A water-soluble binder has to cover oily side chains without stranding the charges beside them. That is the problem posed by this site on a YciI family protein from Alphaproteobacteria, where phenylalanines and methionines lie among acidic residues. The binder is a nanobody, numbered sequentially rather than by an antibody scheme. Every structure and binding effect described here is computed, not measured.

Target: MKYMILLYAEPDRNPTPGTPEFDTMMAEFFNLDARMKDRATVIAGEGLLGAETATTVRQRDGHVVTLDGPFAETREHLGGFYLIEAATLEDAQAFAAAVPVARYGAVEVRPVEVFE

Starting nanobody: DVQLVESGGGLVQAGGSLRVSCAASGRTDSIYVMGWFRQAPGKEREFVAAIFWSSGSTYYADSVKGRFTISRDSAKNTVYLQMNSLKPEDTAVYYCAAIAVRSGNFLDSPTMFKYWGQGTQVTVSS

Folding the sequences together gives this model.
């Protein structure tokens, strides 16, 4: 079954670039696939540019409205994702817990709808 | 953008040593990490070693710790992998990879290394 793994970070809680803590956190990503291969297979993943680069588009009463910034006004901003294949939700949650951002942000696990 | 070119692969006897190199060109001022991955026939590509460009901090896969050493020459934008005590299990195509400066505040794992070389073959005979 496929799961979206949505990575949310709070800018104030992120490790600071150039510090040992930041470099250690980055290094945990280097072999994440290998460490978690018994739980999940990574199909795809991308990092996003910062939330300040986002635009939000709505259409209301035939009018398109475009606003700068992300749709959700929250402390935690969507910063990246994985698409994974896992046998169970528990396996997908184990993968999410191993993503370093789980310690300073949040990692959302969302099953992907299957159609025939 | 950043271009990576590996060199130095070859055939070596078990227990021997080999050094592979990766030269970076293009927008090299954006490089944050350079590293090595390897892929044996019929296996998934796996992490080998990485070096953080500014700090010089190094990280190794458990399977190569104590045998492999990653180093850099910042003036030449080149990373080296010194491979000692080579085993037949080390036979693989070795890929150079790089992480460039990100404008986002996240690190995503499987695509964090955005730049890849063409690979260089290392063969360890028993």
């Amino acid at each position: 079954m496929k799961y979206m793994i949505l990575l949310y970070a709070e800018p104030d809680r992120n490790p600071t670039p150039g510090t040992p803590e930041f470099d250690t956190m980055m290094a945990e990503f280097f072999n994440l696939d290998a460490r978690m291969k018994d739980r999940a297979t990574v199909i795809a993943g991308e990092g996003l540019l910062g939330a300040e680069t986002a635009t939000t588009v709505r259409q209301r009463d035939g009018h398109v409205v475009t606003l700068d910034g992300p749709f959700a006004e929250t402390r935690e901003h969507l910063g990246g994702f994985y698409l994974i294949e896992a046998a169970t939700l528990e396996d997908a949650q184990a993968f999410a817990a191993a993503v370093p951002v789980a310690r300073y942000g949040a990692v959302e696990v969302r099953p992907v709808e299957v159609f025939e | 953008d950043v271009q990576l070119v590996e060199s130095g692969g070859g055939l070596v006897q078990a227990g021997g040593s080999l050094r592979v190199s990766c030269a970076a060109s293009g927008r090299t001022d954006s490089i944050y990490v350079m590293g090595w991955f390897r892929q044996a026939p019929g296996k998934e590509r796996e992490f080998v070693a990485a070096i953080f460009w500014s700090s010089g901090s190094t990280y190794y896969a458990d399977s190569v710790k104590g045998r492999f050493t990653i180093s850099r020459d910042s003036a030449k934008n080149t990373v080296y992998l010194q491979m000692n005590s080579l085993k037949p299990e080390d036979t693989a195509v070795y890929y150079c990879a790089a992480i460039a400066v990100r404008s986002g505040n996240f690190l995503d794992s499987p695509t964090m290394f955005k730049y890849w070389g063409q690979g260089t073959q290392v063969t360890v005979s028993s």

At the start, the nanobody's CDR2 and CDR3 loops gather around the target's helical Met26 and Phe30, while CDR3 also reaches the neighbouring strands. Each candidate is compared with the parent sequence, the best design up to that point.

## Candidate 1: Y32R

Can arginine stand in for tyrosine in CDR1?

Result: The modelled interaction gets weaker. Tyrosine lies against the target's Phe22 and Met26 and hydrogen-bonds to Asp23 and the Gly18 backbone. In a shifted pose, arginine keeps only Phe22, forming no salt bridge with Asp23.

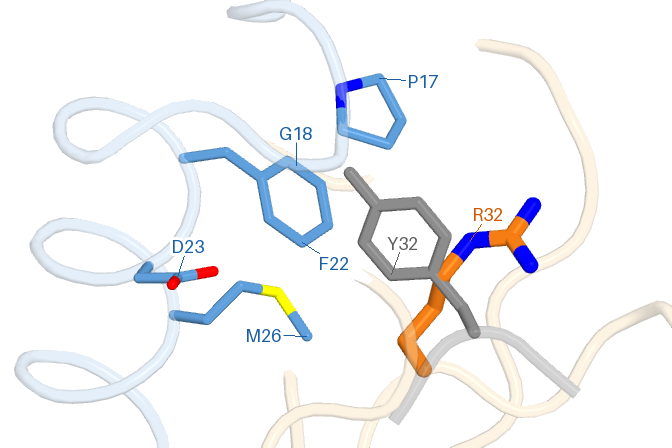
Y32R beside target Phe22, Asp23 and Met26, with the old side chain gray, the new one orange and target residues blue. Here and below, any dashes link polar atoms that lie close in one sampled model; the text counts only contacts that most of the models share.

## Candidate 2: M112K

What does lysine do in place of this CDR3 methionine?

Result: The modelled interaction becomes far weaker. Methionine nestles among the target's Met26, Phe29 and Phe30, an oily patch that probably disfavors a charge. No reliable pose emerges to test that explanation.

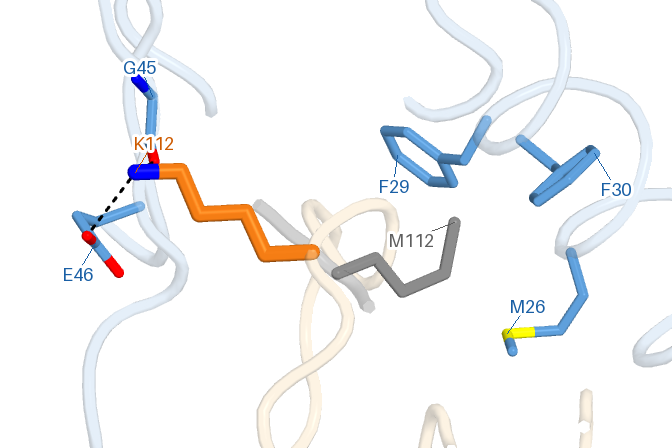
M112K near target Met26, Phe29 and Phe30.

## Candidate 3: F52N

How does a small amide compare with a ring in CDR2?

Result: The change weakens the modelled interaction. Phenylalanine spans the target's Asp23, Met26 and Phe30, whereas asparagine finds no lasting partner. The binder's Tyr32 also loses its hydrogen bonds.

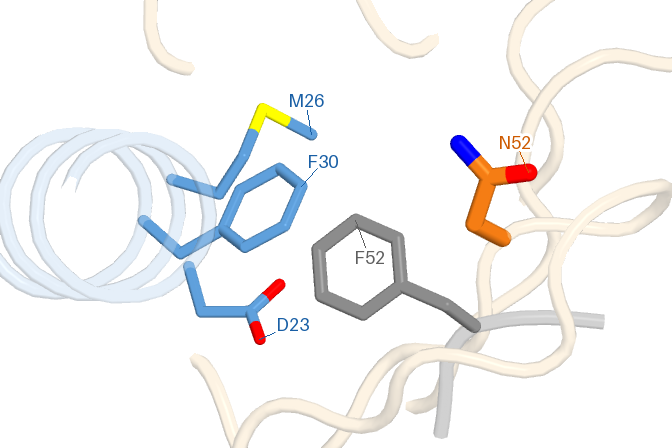
F52N with target Asp23, Met26 and Phe30.

## Candidate 4: Y32W, T111I, F113L

What follows from three hydrophobic replacements across CDR1 and CDR3?

Result: Together they give a weaker modelled interaction. The pose moves and Ile111 spreads over the target's strands, including Leu7 and Tyr82. However, Trp32 lacks tyrosine's hydrogen bonds, and position 113 trades target Phe30 for Glu46. No single change can be blamed.

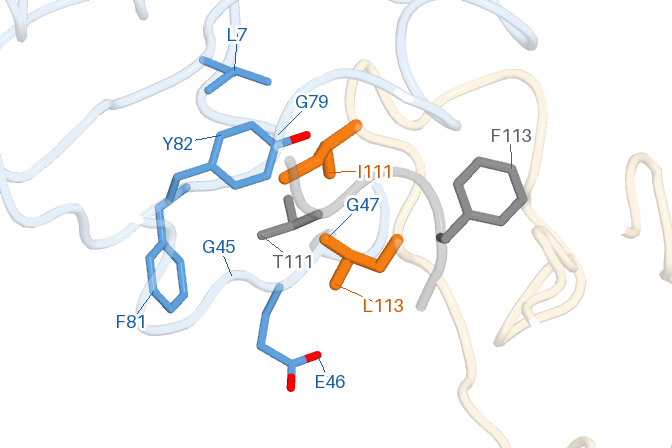
T111I and F113L near target Leu7, Glu46 and Tyr82, with the old binder laid onto the new pose.

## Candidate 5: D108P

What happens when a CDR3 aspartate becomes proline?

Result: The modelled interaction gets much stronger. Aspartate only grazes the target's Phe29, while proline settles against Phe22, Met25, Met26 and Phe29 as the pose adjusts. Removing a charge from this oily surface probably helps, and proline may also stiffen the loop. D108P joins the parent sequence.

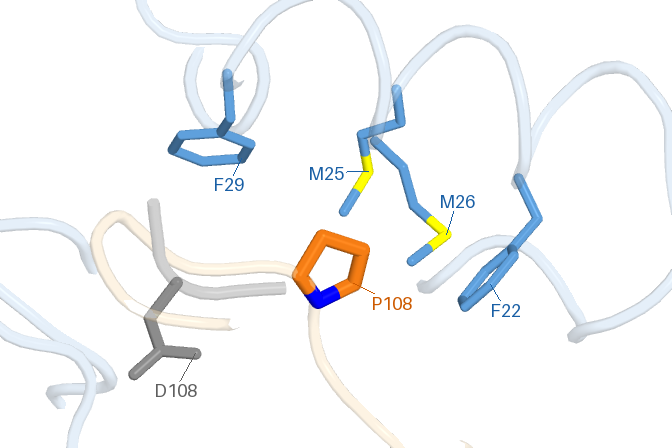
D108P with target Phe22, Met25, Met26 and Phe29, the old binder laid onto the new pose.

## Candidate 6: Y32L

Is leucine enough at this CDR1 position?

Result: A far weaker modelled interaction follows. Leucine just brushes the target's Phe22 and cannot make tyrosine's hydrogen bonds to Gly18 and Asp23. Hydrophobicity alone seems a poor substitute for a long ring with a polar tip.

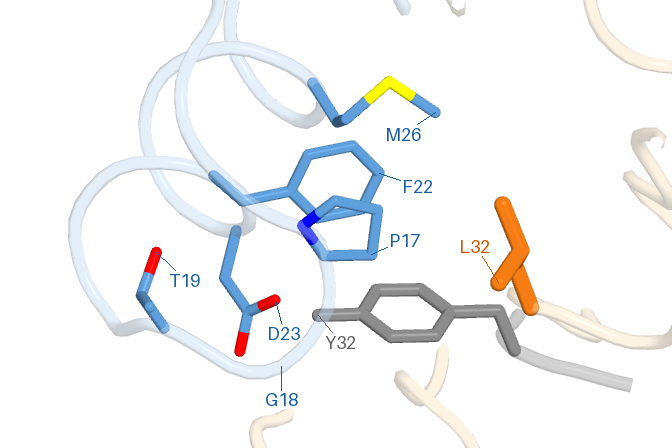
Y32L beside target Gly18, Phe22 and Asp23.

## Candidate 7: F52R, L107I, T111H

How do arginine in CDR2 and two CDR3 changes combine?

Result: The modelled interaction stays about the same, so the parent sequence is kept. In a new pose, Arg52 forms a salt bridge with the target's Asp23, and Ile107 reaches Leu7 and Phe29. His111 loses threonine's hydrogen bond to the target's Gly47 backbone, and binder Tyr32 leaves Gly18. Gains and losses may cancel.

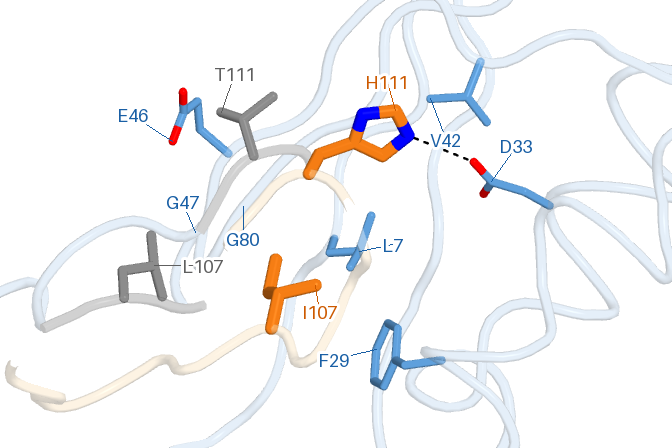
L107I and T111H near target Leu7, Phe29, Val42 and Gly47, with the old binder laid onto the new pose.

## Candidate 8: P110F

How does phenylalanine compare with this CDR3 proline?

Result: The modelled interaction weakens. Proline touches the target's Leu7, Phe29, Gly45, Glu46 and Tyr82, but phenylalanine retains only the two aromatics. The pose shifts and binder Pro108 loses target Met26, suggesting that the rigid, bulky ring displaces the loop.

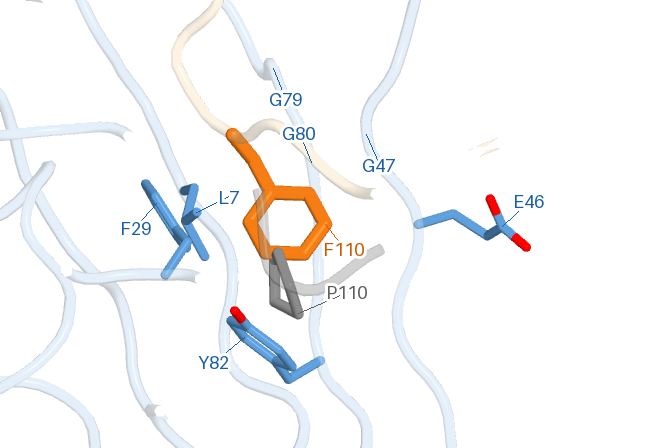
P110F near target Leu7, Phe29 and Tyr82, with the old binder laid onto the new pose.

## Candidate 9: I99K

What does lysine do at the base of CDR3?

Result: The modelled interaction gets much weaker. Isoleucine rests on the target's Met26 and Phe30, while lysine scarcely reaches Met26 in an altered pose. As at binder position 112, a charge appears ill suited to this patch.

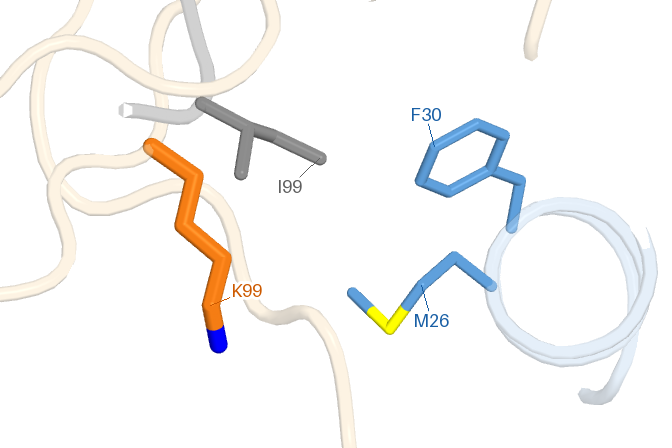
I99K with target Met26 and Phe30.

## Candidate 10: F52M

Can a flexible hydrophobic chain replace the CDR2 ring?

Result: Methionine makes the modelled interaction weaker. It keeps the target's Asp23 and Phe30 but loses Met26, and binder Ile99 comes away from Phe30. In this pose, the flat ring probably covers the helix better.

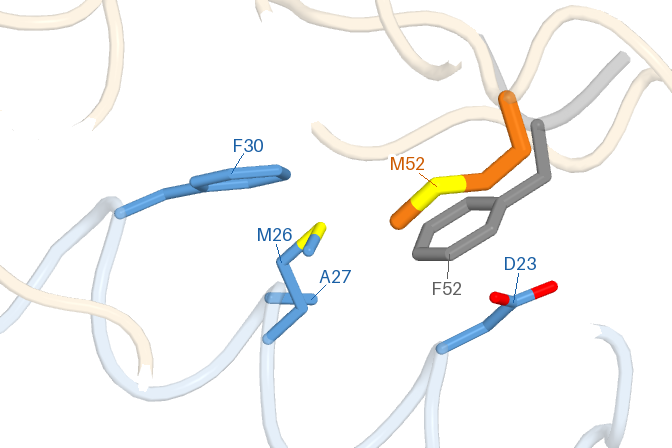
F52M beside target Asp23, Met26 and Phe30.

## Candidate 11: P110L

What about leucine at CDR3 position 110?

Result: The modelled interaction is essentially unchanged, and proline stays. Leucine keeps the target's Phe29 and Tyr82, adding a backbone hydrogen bond to the latter. It exchanges proline's other contacts for target Leu32, Val42 and Phe95, apparently an even trade.

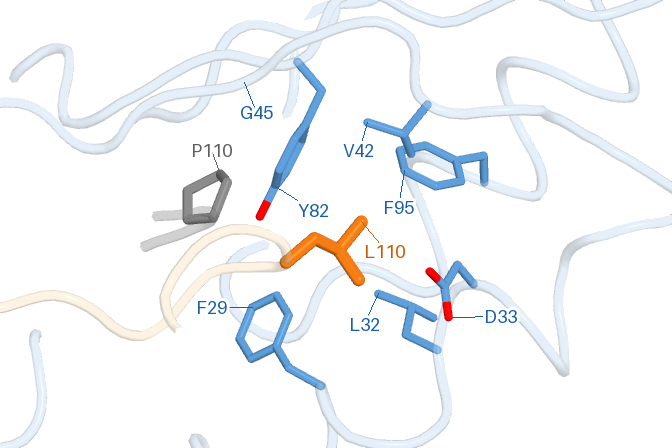
P110L among target Phe29, Leu32, Val42, Tyr82 and Phe95.

## Candidate 12: F113I

Does this CDR3 position need its aromatic ring?

Result: With isoleucine, the modelled interaction is far weaker. Phenylalanine meets the target's Phe30, a pairing that a shorter, branched chain may not reproduce. The variant's placement is too uncertain for contacts to explain the loss.

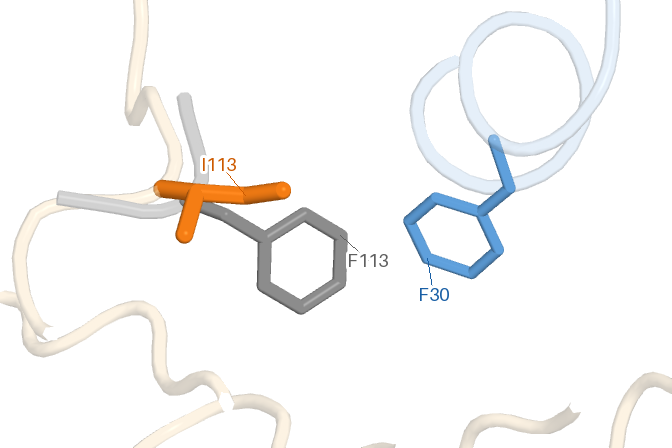
F113I near target Phe30, with the variant laid onto the earlier design's pose.

## Candidate 13: Y32E, I99V, T111I

What comes of an acid in CDR1 alongside two branched residues in CDR3?

Result: The modelled interaction weakens sharply. Glu32 lacks tyrosine's hydrogen bonds and may be repelled by the target's Asp23. The shorter Val99 only skims target Met26 and Phe30. As the pose shifts, Ile111 gains target Met26 and Phe29 but gives up the Gly47 hydrogen bond. Their separate effects are unknown.

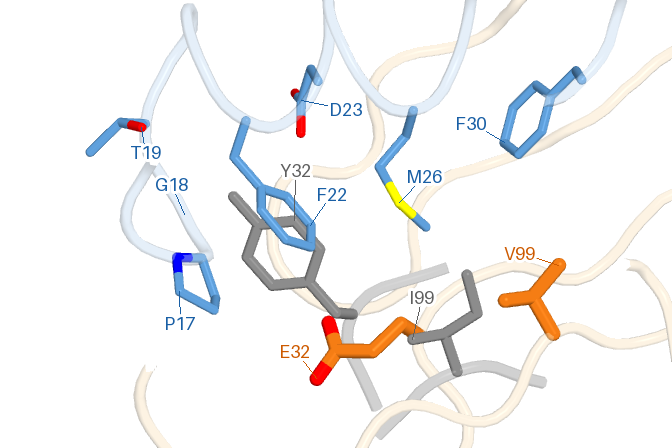
Y32E and I99V near target Phe22, Asp23, Met26 and Phe30.

## Candidate 14: F52H, L107F, S109M

How does histidine in CDR2 work with two larger CDR3 side chains?

Result: The modelled interaction gets stronger, and all three changes enter the parent sequence. Where leucine met only the target's Ala9, Phe107 reaches Leu7, Phe29, Gly79, Gly80 and Val101. Met109 replaces a marginal serine and lies across target Gly45, Glu46, Gly80 and Tyr82. Glycines leave room on a strand, which may suit these larger groups.

The pose also moves: His52 now touches target Phe22, binder Ser57 and Tyr59 hydrogen-bond to Asp23, and binder Tyr32 largely withdraws. The credit belongs to the combination.

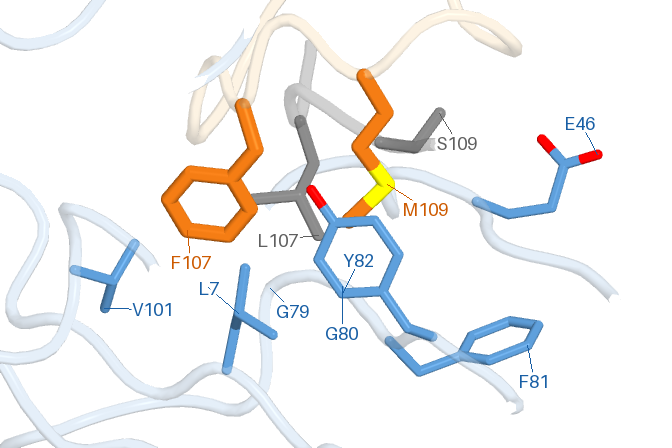
L107F and S109M near target Leu7, Gly80, Tyr82 and Val101, with the old binder laid onto the new pose.

## Candidate 15: Y32R, F107Y, P108K

What do two positive charges and an added hydroxyl do?

Result: They leave the modelled interaction much weaker. In a shifted pose, Tyr107 abandons the strands for the target's Pro17 and Phe22. Lys108 loses proline's fit against target Met25, Met26 and Phe30, and Arg32 finds no stable contact. Added polarity on the oily CDR3 face is a plausible cause, though no change is isolated.

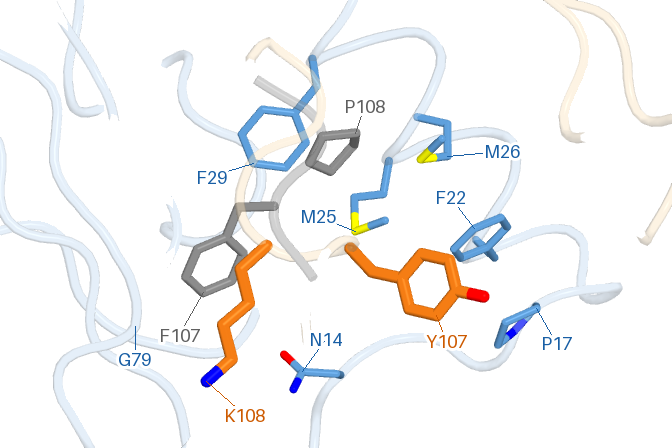
F107Y and P108K near target Pro17, Phe22, Met26 and Phe29.

## Candidate 16: H52W, T111N, F113W

How do two tryptophans and an asparagine fare in CDR2 and CDR3?

Result: The modelled interaction gets weaker. Trp52 covers the target's Met26 and Phe30 and hydrogen-bonds to Asp23, while Trp113 keeps Phe30. Asn111 hydrogen-bonds to target Glu46 and Gly47 in place of Gly45. The pose shifts, and binder Ser57 and Tyr59 lose their bonds to Asp23, but the contacts do not clearly explain the decline.

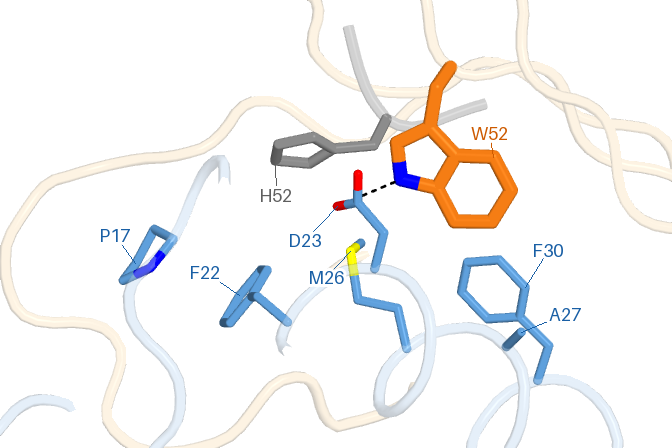
H52W with target Phe22, Asp23, Met26 and Phe30.

## What this target wants

The best design is candidate 14, carrying F52H, L107F, D108P and S109M. Its modelled interaction is far stronger than the starting nanobody's, and its interface is confidently predicted.

Final nanobody: DVQLVESGGGLVQAGGSLRVSCAASGRTDSIYVMGWFRQAPGKEREFVAAIHWSSGSTYYADSVKGRFTISRDSAKNTVYLQMNSLKPEDTAVYYCAAIAVRSGNFFPMPTMFKYWGQGTQVTVSS

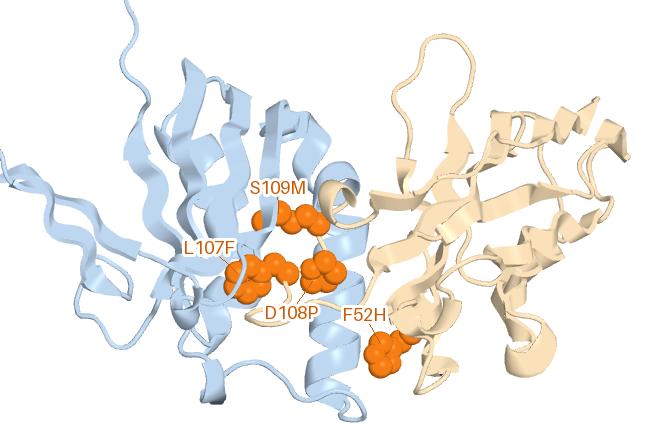
The final complex, with the target pale blue, the binder pale orange and the changed side chains as orange spheres.

The predictions favor a nonpolar cover for the target's Met26, Phe29 and Phe30. Binder Pro108 is the clearest single gain, with Phe113 retained against Phe30. Over the target's glycine-rich strands, they favor Phe107 and Met109, supported only in combination with His52. Binder position 110 accepts proline or leucine better than phenylalanine.

Polar groups sit around this core in the final model. Binder Ser57 and Tyr59 meet target Asp23, binder Asp62 pairs with target Arg35, and binder Lys114 with target Glu46, although none was tested directly.

The predictions argue against charges at binder positions 99, 108 and 112, and against asparagine or methionine at 52. They also favor keeping binder Tyr32: every candidate replacing it fares worse, even though it contributes little contact in the final pose.